# Mutating a minibinder against a Lactococcus XRE-family regulator

The target was a transcriptional regulator with an XRE-family HTH domain, from Lactococcus.

Target sequence: MSGHLGNKEVMAENLKRYMNMYGLDRKDIAEIAGVSYFTVRDWLVARTYPRIDKIEILANHWNISKADLVEPESERPKPPTPIIEEITKISSQLEEPRQKLVLDTANSQLEEQKEEQKKKQVISLPNDDTSPLTEEELQEAVDQAVAFDGKPFDDREKEIVKQLLRQAWEEKHGQG

Starting minibinder: SYVDVEALSNRQLLIKIDGFEALVDVYDAMAEQGLTPEQQAQYEHFKEELLRALRERVRRRRQ

Structure prediction before any mutation:
């Protein structure tokens, strides 16, 4: 086994997992880490490995340890804290109806914690208008595109780009 | 020349970002088989368009 520290595939898998957990895409990661969009793409396809300062920025953003990004998820045991042991000890002495109250409280606290974590995301996506594209918007966006040599795209090229944009938009913002 | 990203509405900017991402993805896949010099130039052009649009999005968020 090539070592898991510095393993590009492990890093890519962990980055994707946390990105999916928080609803983040490549451009969000680029902004958080202060790198180009294409640097992030290289990380996610396991072509390169992030420098340690970028790992620290991302770990801090997600409020996790660097080890959570560097090591395989299967090798990350989470031992109980002393407080969890005490909660277990006390709760085992309770009658079942009181245990249910403890459980309800724990579930409520977990839901509040998840909402607070969403609010602490550095990159809050504002109320972006992601409603379905109109044909007029699609045509306008494509008409503004200019080739590398400054010449406008021809009608066939524009139709290809429109179909590509329509598909990309629907994939990102369509029904889940 | 490049799209004037500062002139775009927020929705138009998002549309452009998604479009340039898609175009870059197409060229990235083509690059595995090799790009002609013209295709390479077009690829680099779309990458810069995407970067310009992303910088403008960041600028708007900081306002």
């Amino acid at each position: 086994m090539s070592g898991h520290l510095g393993n590009k595939e492990v890093m890519a898998e962990n980055l994707k997992r946390y990105m999916n957990m928080y609803g983040l895409d490549r451009k969000d990661i680029a902004e958080i880490a202060g790198v180009s969009y294409f640097t992030v793409r290289d990380w996610l396809v396991a072509r390169t490995y992030p420098r340690i300062d970028k790992i620290e920025i991302l770990a801090n953003h997600w409020n996790i340890s660097k080890a959570d990004l560097v090591e395989p998820e299967s090798e990350r045991p989470k031992p109980p804290t002393p407080i969890i042991e005490e909660i277990t000890k006390i709760s085992s002495q309770l009658e079942e109806p009181r245990q249910k109250l403890v459980l309800d409280t724990a579930n409520s606290q977990l839901e509040e914690q998840k909402e607070e974590q969403k609010k602490k995301q550095v990159i809050s996506l504002p109320n972006d208008d992601t409603s379905p594209l109109t044909e007029e918007e699609l045509q306008e966006a494509v008409d503004q595109a200019v080739a590398f040599d400054g010449k406008p795209f021809d009608d066939r090229e524009k139709e290809i780009v429109k179909q590509l944009l329509r598909q990309a938009w629907e994939e990102k913002h369509g029904q889940g | 020349s490049y799209v004037d990203v500062e002139a775009l509405s927020n929705r138009q900017l998002l549309i452009k970002i998604d479009g340039f991402e898609a175009l870059v993805d197409v060229y990235d896949a083509m690059a595995e088989q090799g790009l002609t010099p013209e295709q390479q130039a077009q690829y680099e052009h779309f990458k810069e368009e995407l970067l310009r649009a992303l910088r403008e999005r960041v600028r708007r968020r900081r306002q």

All structures and binding outcomes here were predictions, with no experimental measurements behind them.

## 1. R11G

With R11G, predicted binding deteriorated sharply versus the parent, the best design so far. Arg11, on binder helix 2, had formed salt bridges with target Asp129 and Glu137 and hydrogen bonds to the backbone of Asp129, Ser131 and Pro132. Glycine had no side chain to offer this acidic stretch, and no reliable pose emerged. The parent was kept.

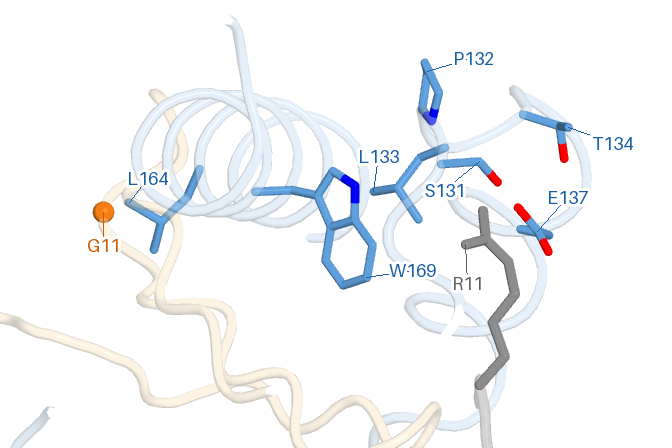
R11G overlaid on the parent's pose near target Ser131, Pro132 and Glu137, with the old side chain gray, the new residue orange and target residues blue. Only one of the repeated predictions is pictured each time, with dashes for its possible hydrogen bonds; the description keeps to bonds found in a majority of the models.

## 2. L14Q + D28S

The L14Q + D28S candidate's predicted affinity decreased greatly, and it was dropped. On binder helix 2, Leu14 had rested against target Trp169, and Asp28 had paired with target Arg41. The mutations removed a hydrophobic side chain and a charge together, so neither alone could be blamed for the uncertain pose.

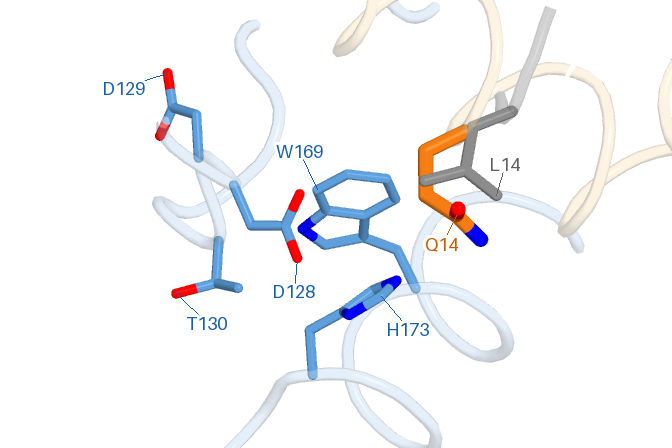
L14Q near target Asp128, Trp169 and His173.

## 3. R11E

Modelled binding, given R11E, dropped steeply, and the parent stayed. The complex could not be placed with confidence. Glutamate reversed the charge facing target Asp129 and Glu137, probably turning attraction into repulsion.

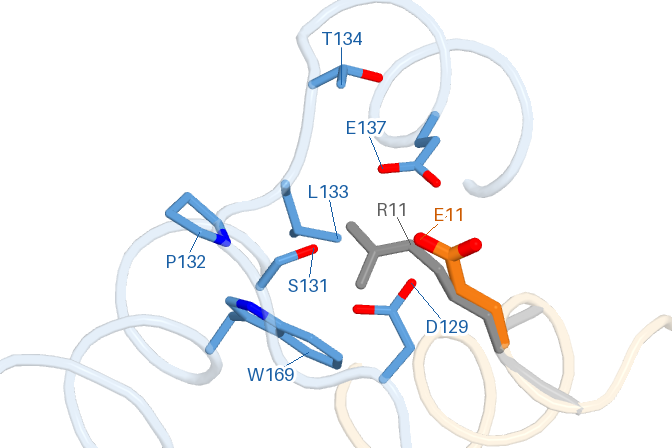
R11E overlaid on the parent's pose near target Asp129 and Glu137.

## 4. R11A

Our model suggested that R11A severely hindered recognition, and it was discarded. Alanine favors helices, yet it too gave no dependable pose. This pointed to arginine's missing charge and hydrogen bonds more than to glycine's flexibility.

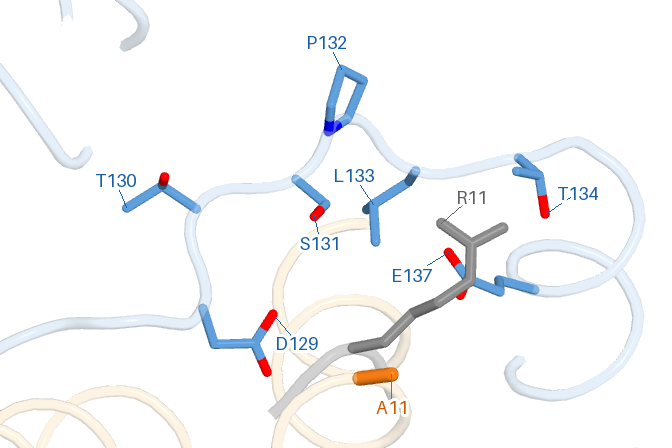
R11A near target Asp129, Ser131 and Glu137.

## 5. R11F

The computed consequence of R11F for complex formation was a large loss, leaving the parent in place. Phenylalanine supplied bulk but could neither pair with the target's carboxylates nor donate side-chain hydrogen bonds. The pose was again uncertain, suggesting that size was no substitute.

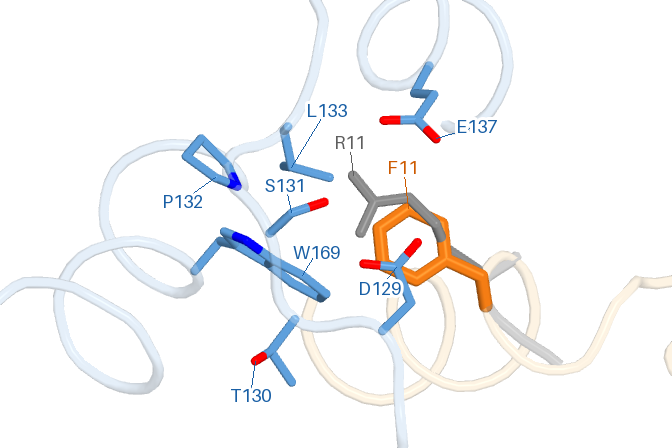
R11F overlaid on the parent's pose near target Asp129, Pro132 and Glu137.

## 6. V58A

With V58A, predicted binding held roughly steady, and the parent was retained. Val58, on binder helix 3, had leaned on target Glu31, whereas alanine made no lasting contact. That packing appeared to contribute little.

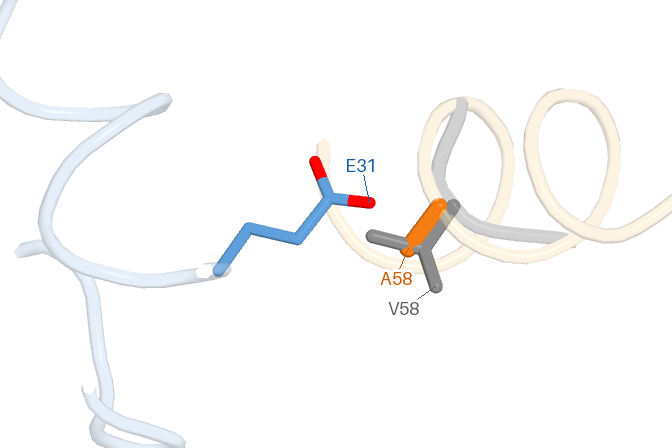
V58A near target Glu31.

## 7. R57M

The R57M candidate's predicted affinity decreased, and it was set aside. Arg57, on binder helix 3, had lain against target Leu125, and methionine gave no trustworthy pose. Since methionine should suit a leucine neighbor, the old contact did not explain the loss.

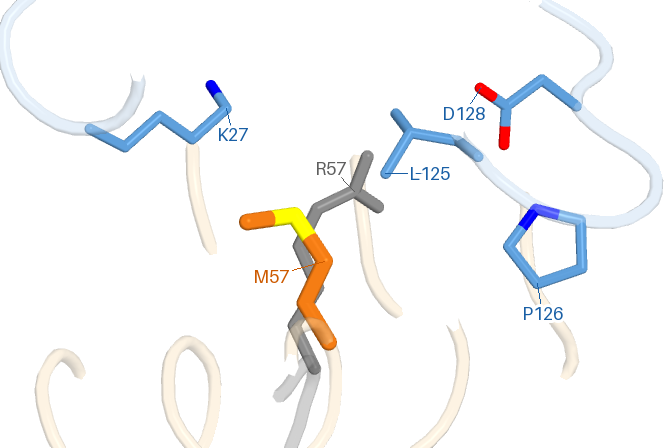
R57M near target Lys27, Leu125 and Asp128.

## 8. R52I

Modelled binding, given R52I, rose, and this candidate became the parent. Neither residue at this helix 3 position touched the target consistently. Elsewhere, binder Val3 gained contact with target Gln144, while binder Lys16 lost its packing there and its hydrogen bond to the target's Ala141 backbone. These shifts offered no clear reason for the gain.

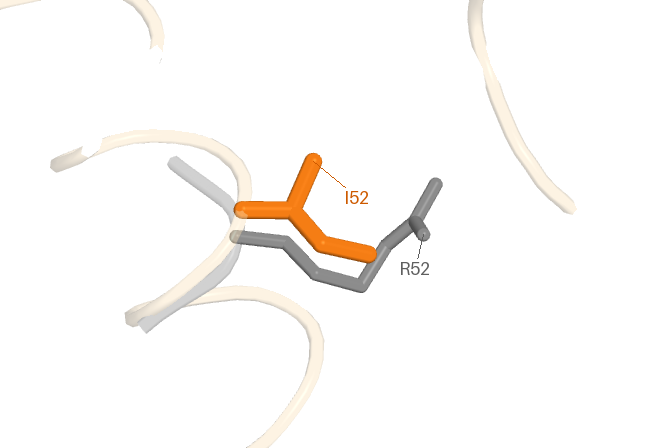
R52I, with no target residue close enough to draw.

## 9. R60Q

Our model suggested that R60Q strongly hindered recognition, so Arg60 stayed. On binder helix 3, it had reached target Leu125, which the shorter glutamine no longer did. Binder Ala22 and Leu23 also left target Leu164, and binder Arg57 left target Lys27. The long arginine may have helped seat the wider interface.

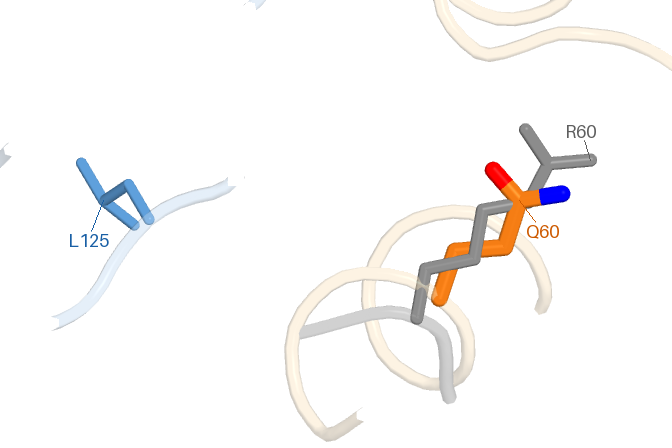
R60Q near target Leu125.

## 10. K16I

The computed consequence of K16I was a loss in binding, and it was not kept. Lys16, on binder helix 2, had only grazed target Gln144. Isoleucine settled against target Ala141, but binder Asp18 lost its packing with target Trp169 and its hydrogen bond to His173. Those losses plausibly outweighed the new contact.

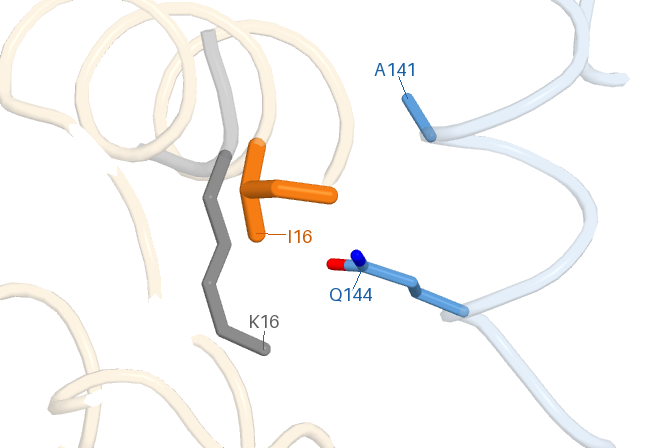
K16I near target Ala141 and Gln144.

## 11. L14Y

With L14Y, predicted binding deteriorated markedly, and the parent stood. Tyrosine kept leucine's contact with target Trp169 and added Pro126 and Asp128. However, binder Val3 lost its packing with target Gln144, as did binder Gln42 with target Phe148. The larger, more polar side chain may have fitted locally at the expense of the overall seating.

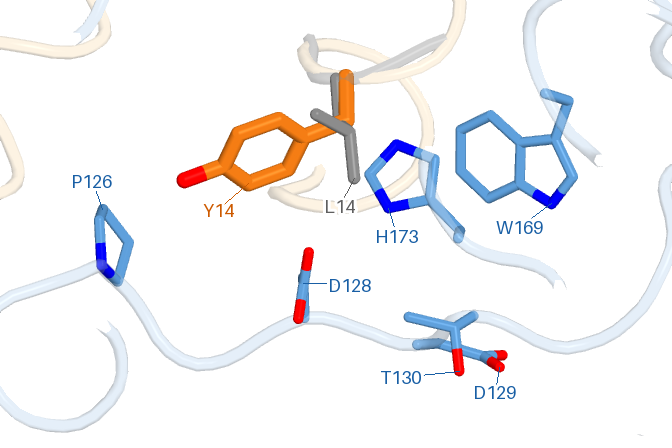
L14Y near target Pro126, Asp128 and Trp169.

## 12. R11K + D18E

The R11K + D18E candidate's predicted affinity increased, making it the new parent. Lysine preserved the salt bridge to target Glu137 and the hydrogen bonds to Ser131 and Pro132, though it only packed against Asp129. A positively charged donor thus seemed to be what position 11 needed.

Further along binder helix 2, Glu18 kept aspartate's contacts with target Trp169 and His173. It switched its salt bridge from target Lys172 to Lys27, despite approaching the like charge of target Asp25. The gain could not be assigned to either mutation alone.

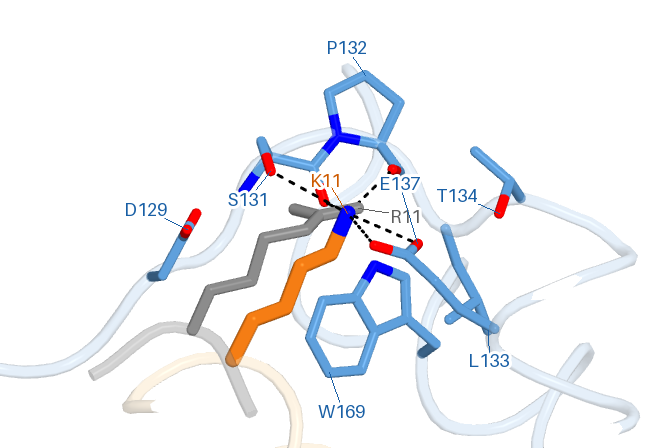
R11K near target Asp129, Ser131, Pro132 and Glu137.

## 13. E18N + L54W

Modelled binding, given E18N + L54W, dropped heavily, and neither mutation was kept. Neutral Asn18 still touched target Trp169 and His173 but lost the salt bridge to Lys27. On binder helix 3, Leu54 had nestled against target Lys27 and Tyr37, whereas tryptophan found no stable contact. Binder Ile17 and Glu21 also lost target Lys27, so either mutation might have unsettled this patch.

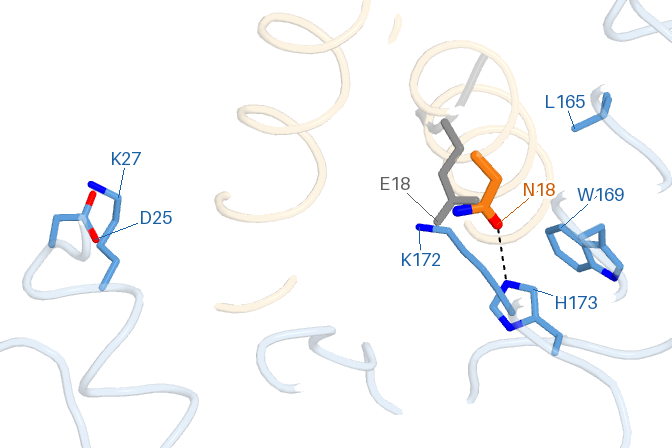
E18N near target Lys27, Trp169 and His173.

## 14. L50N + R57W

Our model suggested that L50N + R57W greatly hindered recognition, and the parent remained. On binder helix 3, polar Asn50 gave up leucine's contact with target Tyr37. Arg57 had by now formed salt bridges with target Asp28, Glu31 and Asp128, while tryptophan merely brushed Leu125 and Asp128. Both losses could have mattered.

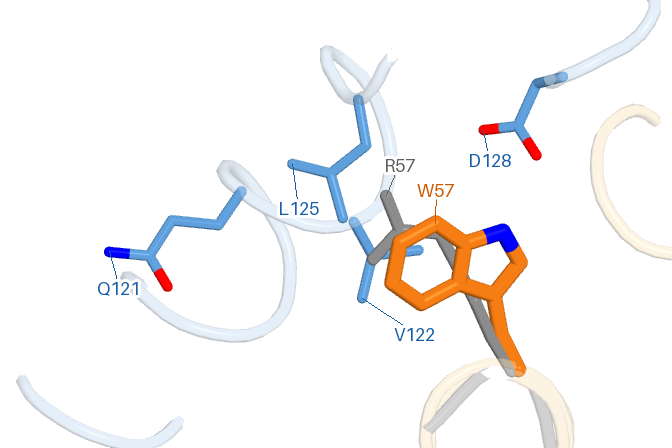
R57W, with the parent overlaid on the new pose, near target Leu125 and Asp128.

## 15. D28Y + R57H

The computed consequence of D28Y + R57H for binding was essentially no difference, so the parent was kept. Binder Tyr28 lost aspartate's salt bridge but lay against target Arg41 and Val45. Binder His57 lost arginine's salt bridges, yet still touched target Lys27 and hydrogen-bonded to Asp128. These salt bridges therefore seemed replaceable, although one mutation might have offset the other.

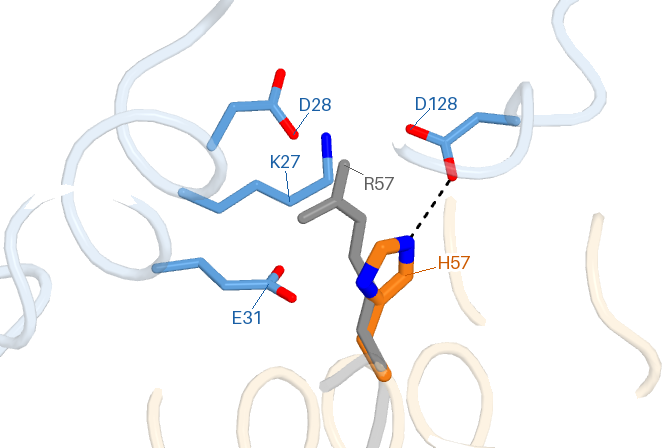
R57H near target Lys27, Asp28, Glu31 and Asp128.

## 16. E18N + H45R

With E18N + H45R, predicted binding deteriorated sharply, and the candidate was dropped. Asn18 retained only the hydrogen bond to target His173. His45, on binder helix 3, had hydrogen-bonded to the target's Val146 backbone and packed against Ala147 and Phe148. Arginine instead paired with target Asp149, and binder Glu38 and Ala41 also lost Phe148. The new salt bridge apparently could not make up for the losses at the two sites.

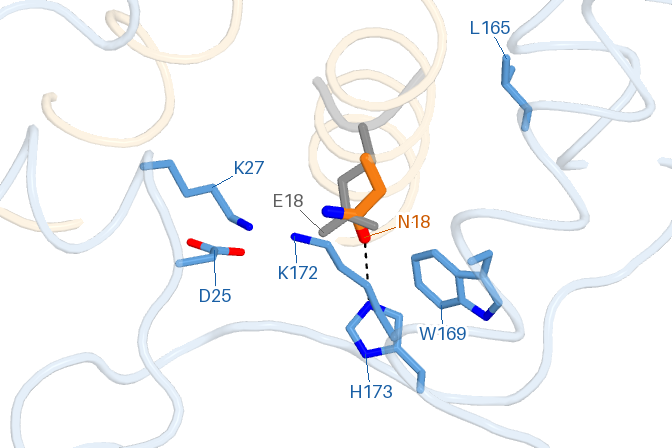
E18N near target Lys27, Lys172 and His173.

## 17. I17K

The I17K candidate's predicted affinity decreased greatly, and Ile17 was retained. This helix 2 residue had packed against target Lys27. Lysine probably put like charges side by side, and no convincing pose emerged.

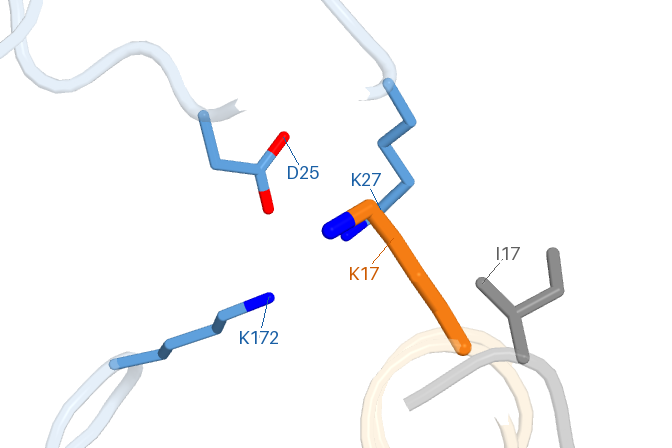
I17K overlaid on the parent's pose near target Asp25, Lys27 and Lys172.

## 18. G19M

Modelled binding, given G19M, rose, and the mutation was carried forward. Gly19, on binder helix 2, had scarcely reached target Leu165. Methionine contacted target Ala141, Val142, Val161 and Leu165, and binder Leu50 regained target Phe38. The flexible nonpolar side chain probably filled a hydrophobic hollow, and may also have steadied the helix.

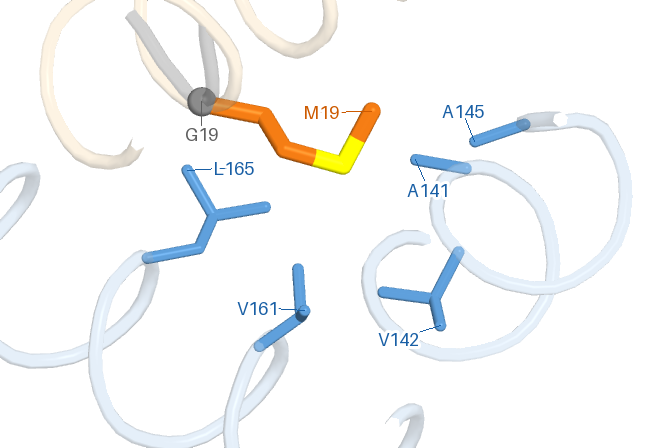
G19M near target Ala141, Val142, Val161 and Leu165.

## 19. V3T

Our model suggested that V3T had little effect on recognition, and the parent stayed. Neither valine nor the similarly sized threonine, on binder helix 1, made persistent target contact, consistent with a peripheral position.

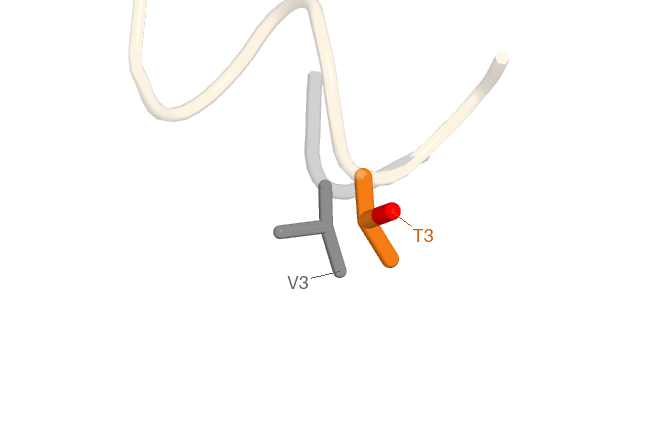
V3T, with no target residue close enough to draw.

## The best design and what the target wanted

The best design combined R11K, D18E, G19M and R52I. It had a confidently modelled interface and was predicted to bind far better than the starting minibinder.

Final sequence: SYVDVEALSNKQLLIKIEMFEALVDVYDAMAEQGLTPEQQAQYEHFKEELLIALRERVRRRRQ

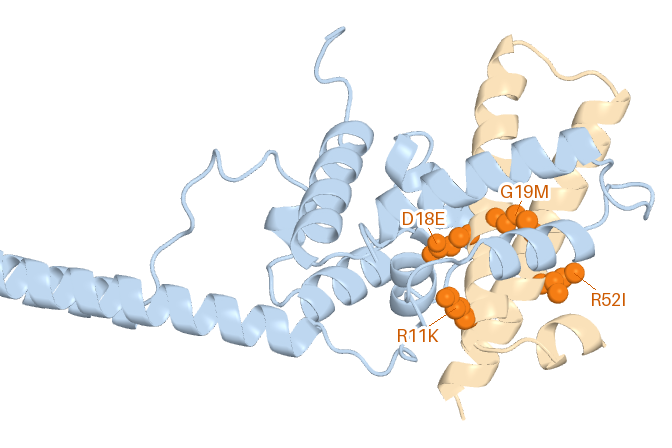
The final complex, with the target pale blue, the binder pale orange and the mutated side chains as orange spheres.

On binder helix 2, the predictions favored lysine or arginine at position 11, facing target Glu137 and the Ser131–Pro132 backbone. They also favored leucine at 14 against target Trp169, isoleucine at 17 against target Lys27, and methionine at 19 in the hydrophobic hollow. An acidic residue at 18 appeared preferable, though it was never varied alone.

On binder helix 3, they favored Arg60 and, for unclear reasons, Ile52. Evidence from paired mutations supported keeping binder His45 by the target's Phe148 loop, and binder Leu50 and Leu54 against target Tyr37. Position 57 seemed to suit a polar residue, either arginine or, alongside Tyr28, histidine. Positions 3 and 58 tolerated small changes.

The predictions argued against removing or reversing the charge at binder position 11, placing a positive charge at 17, or using isoleucine at 16 or tyrosine at 14. New local contacts did not help when established ones elsewhere were lost.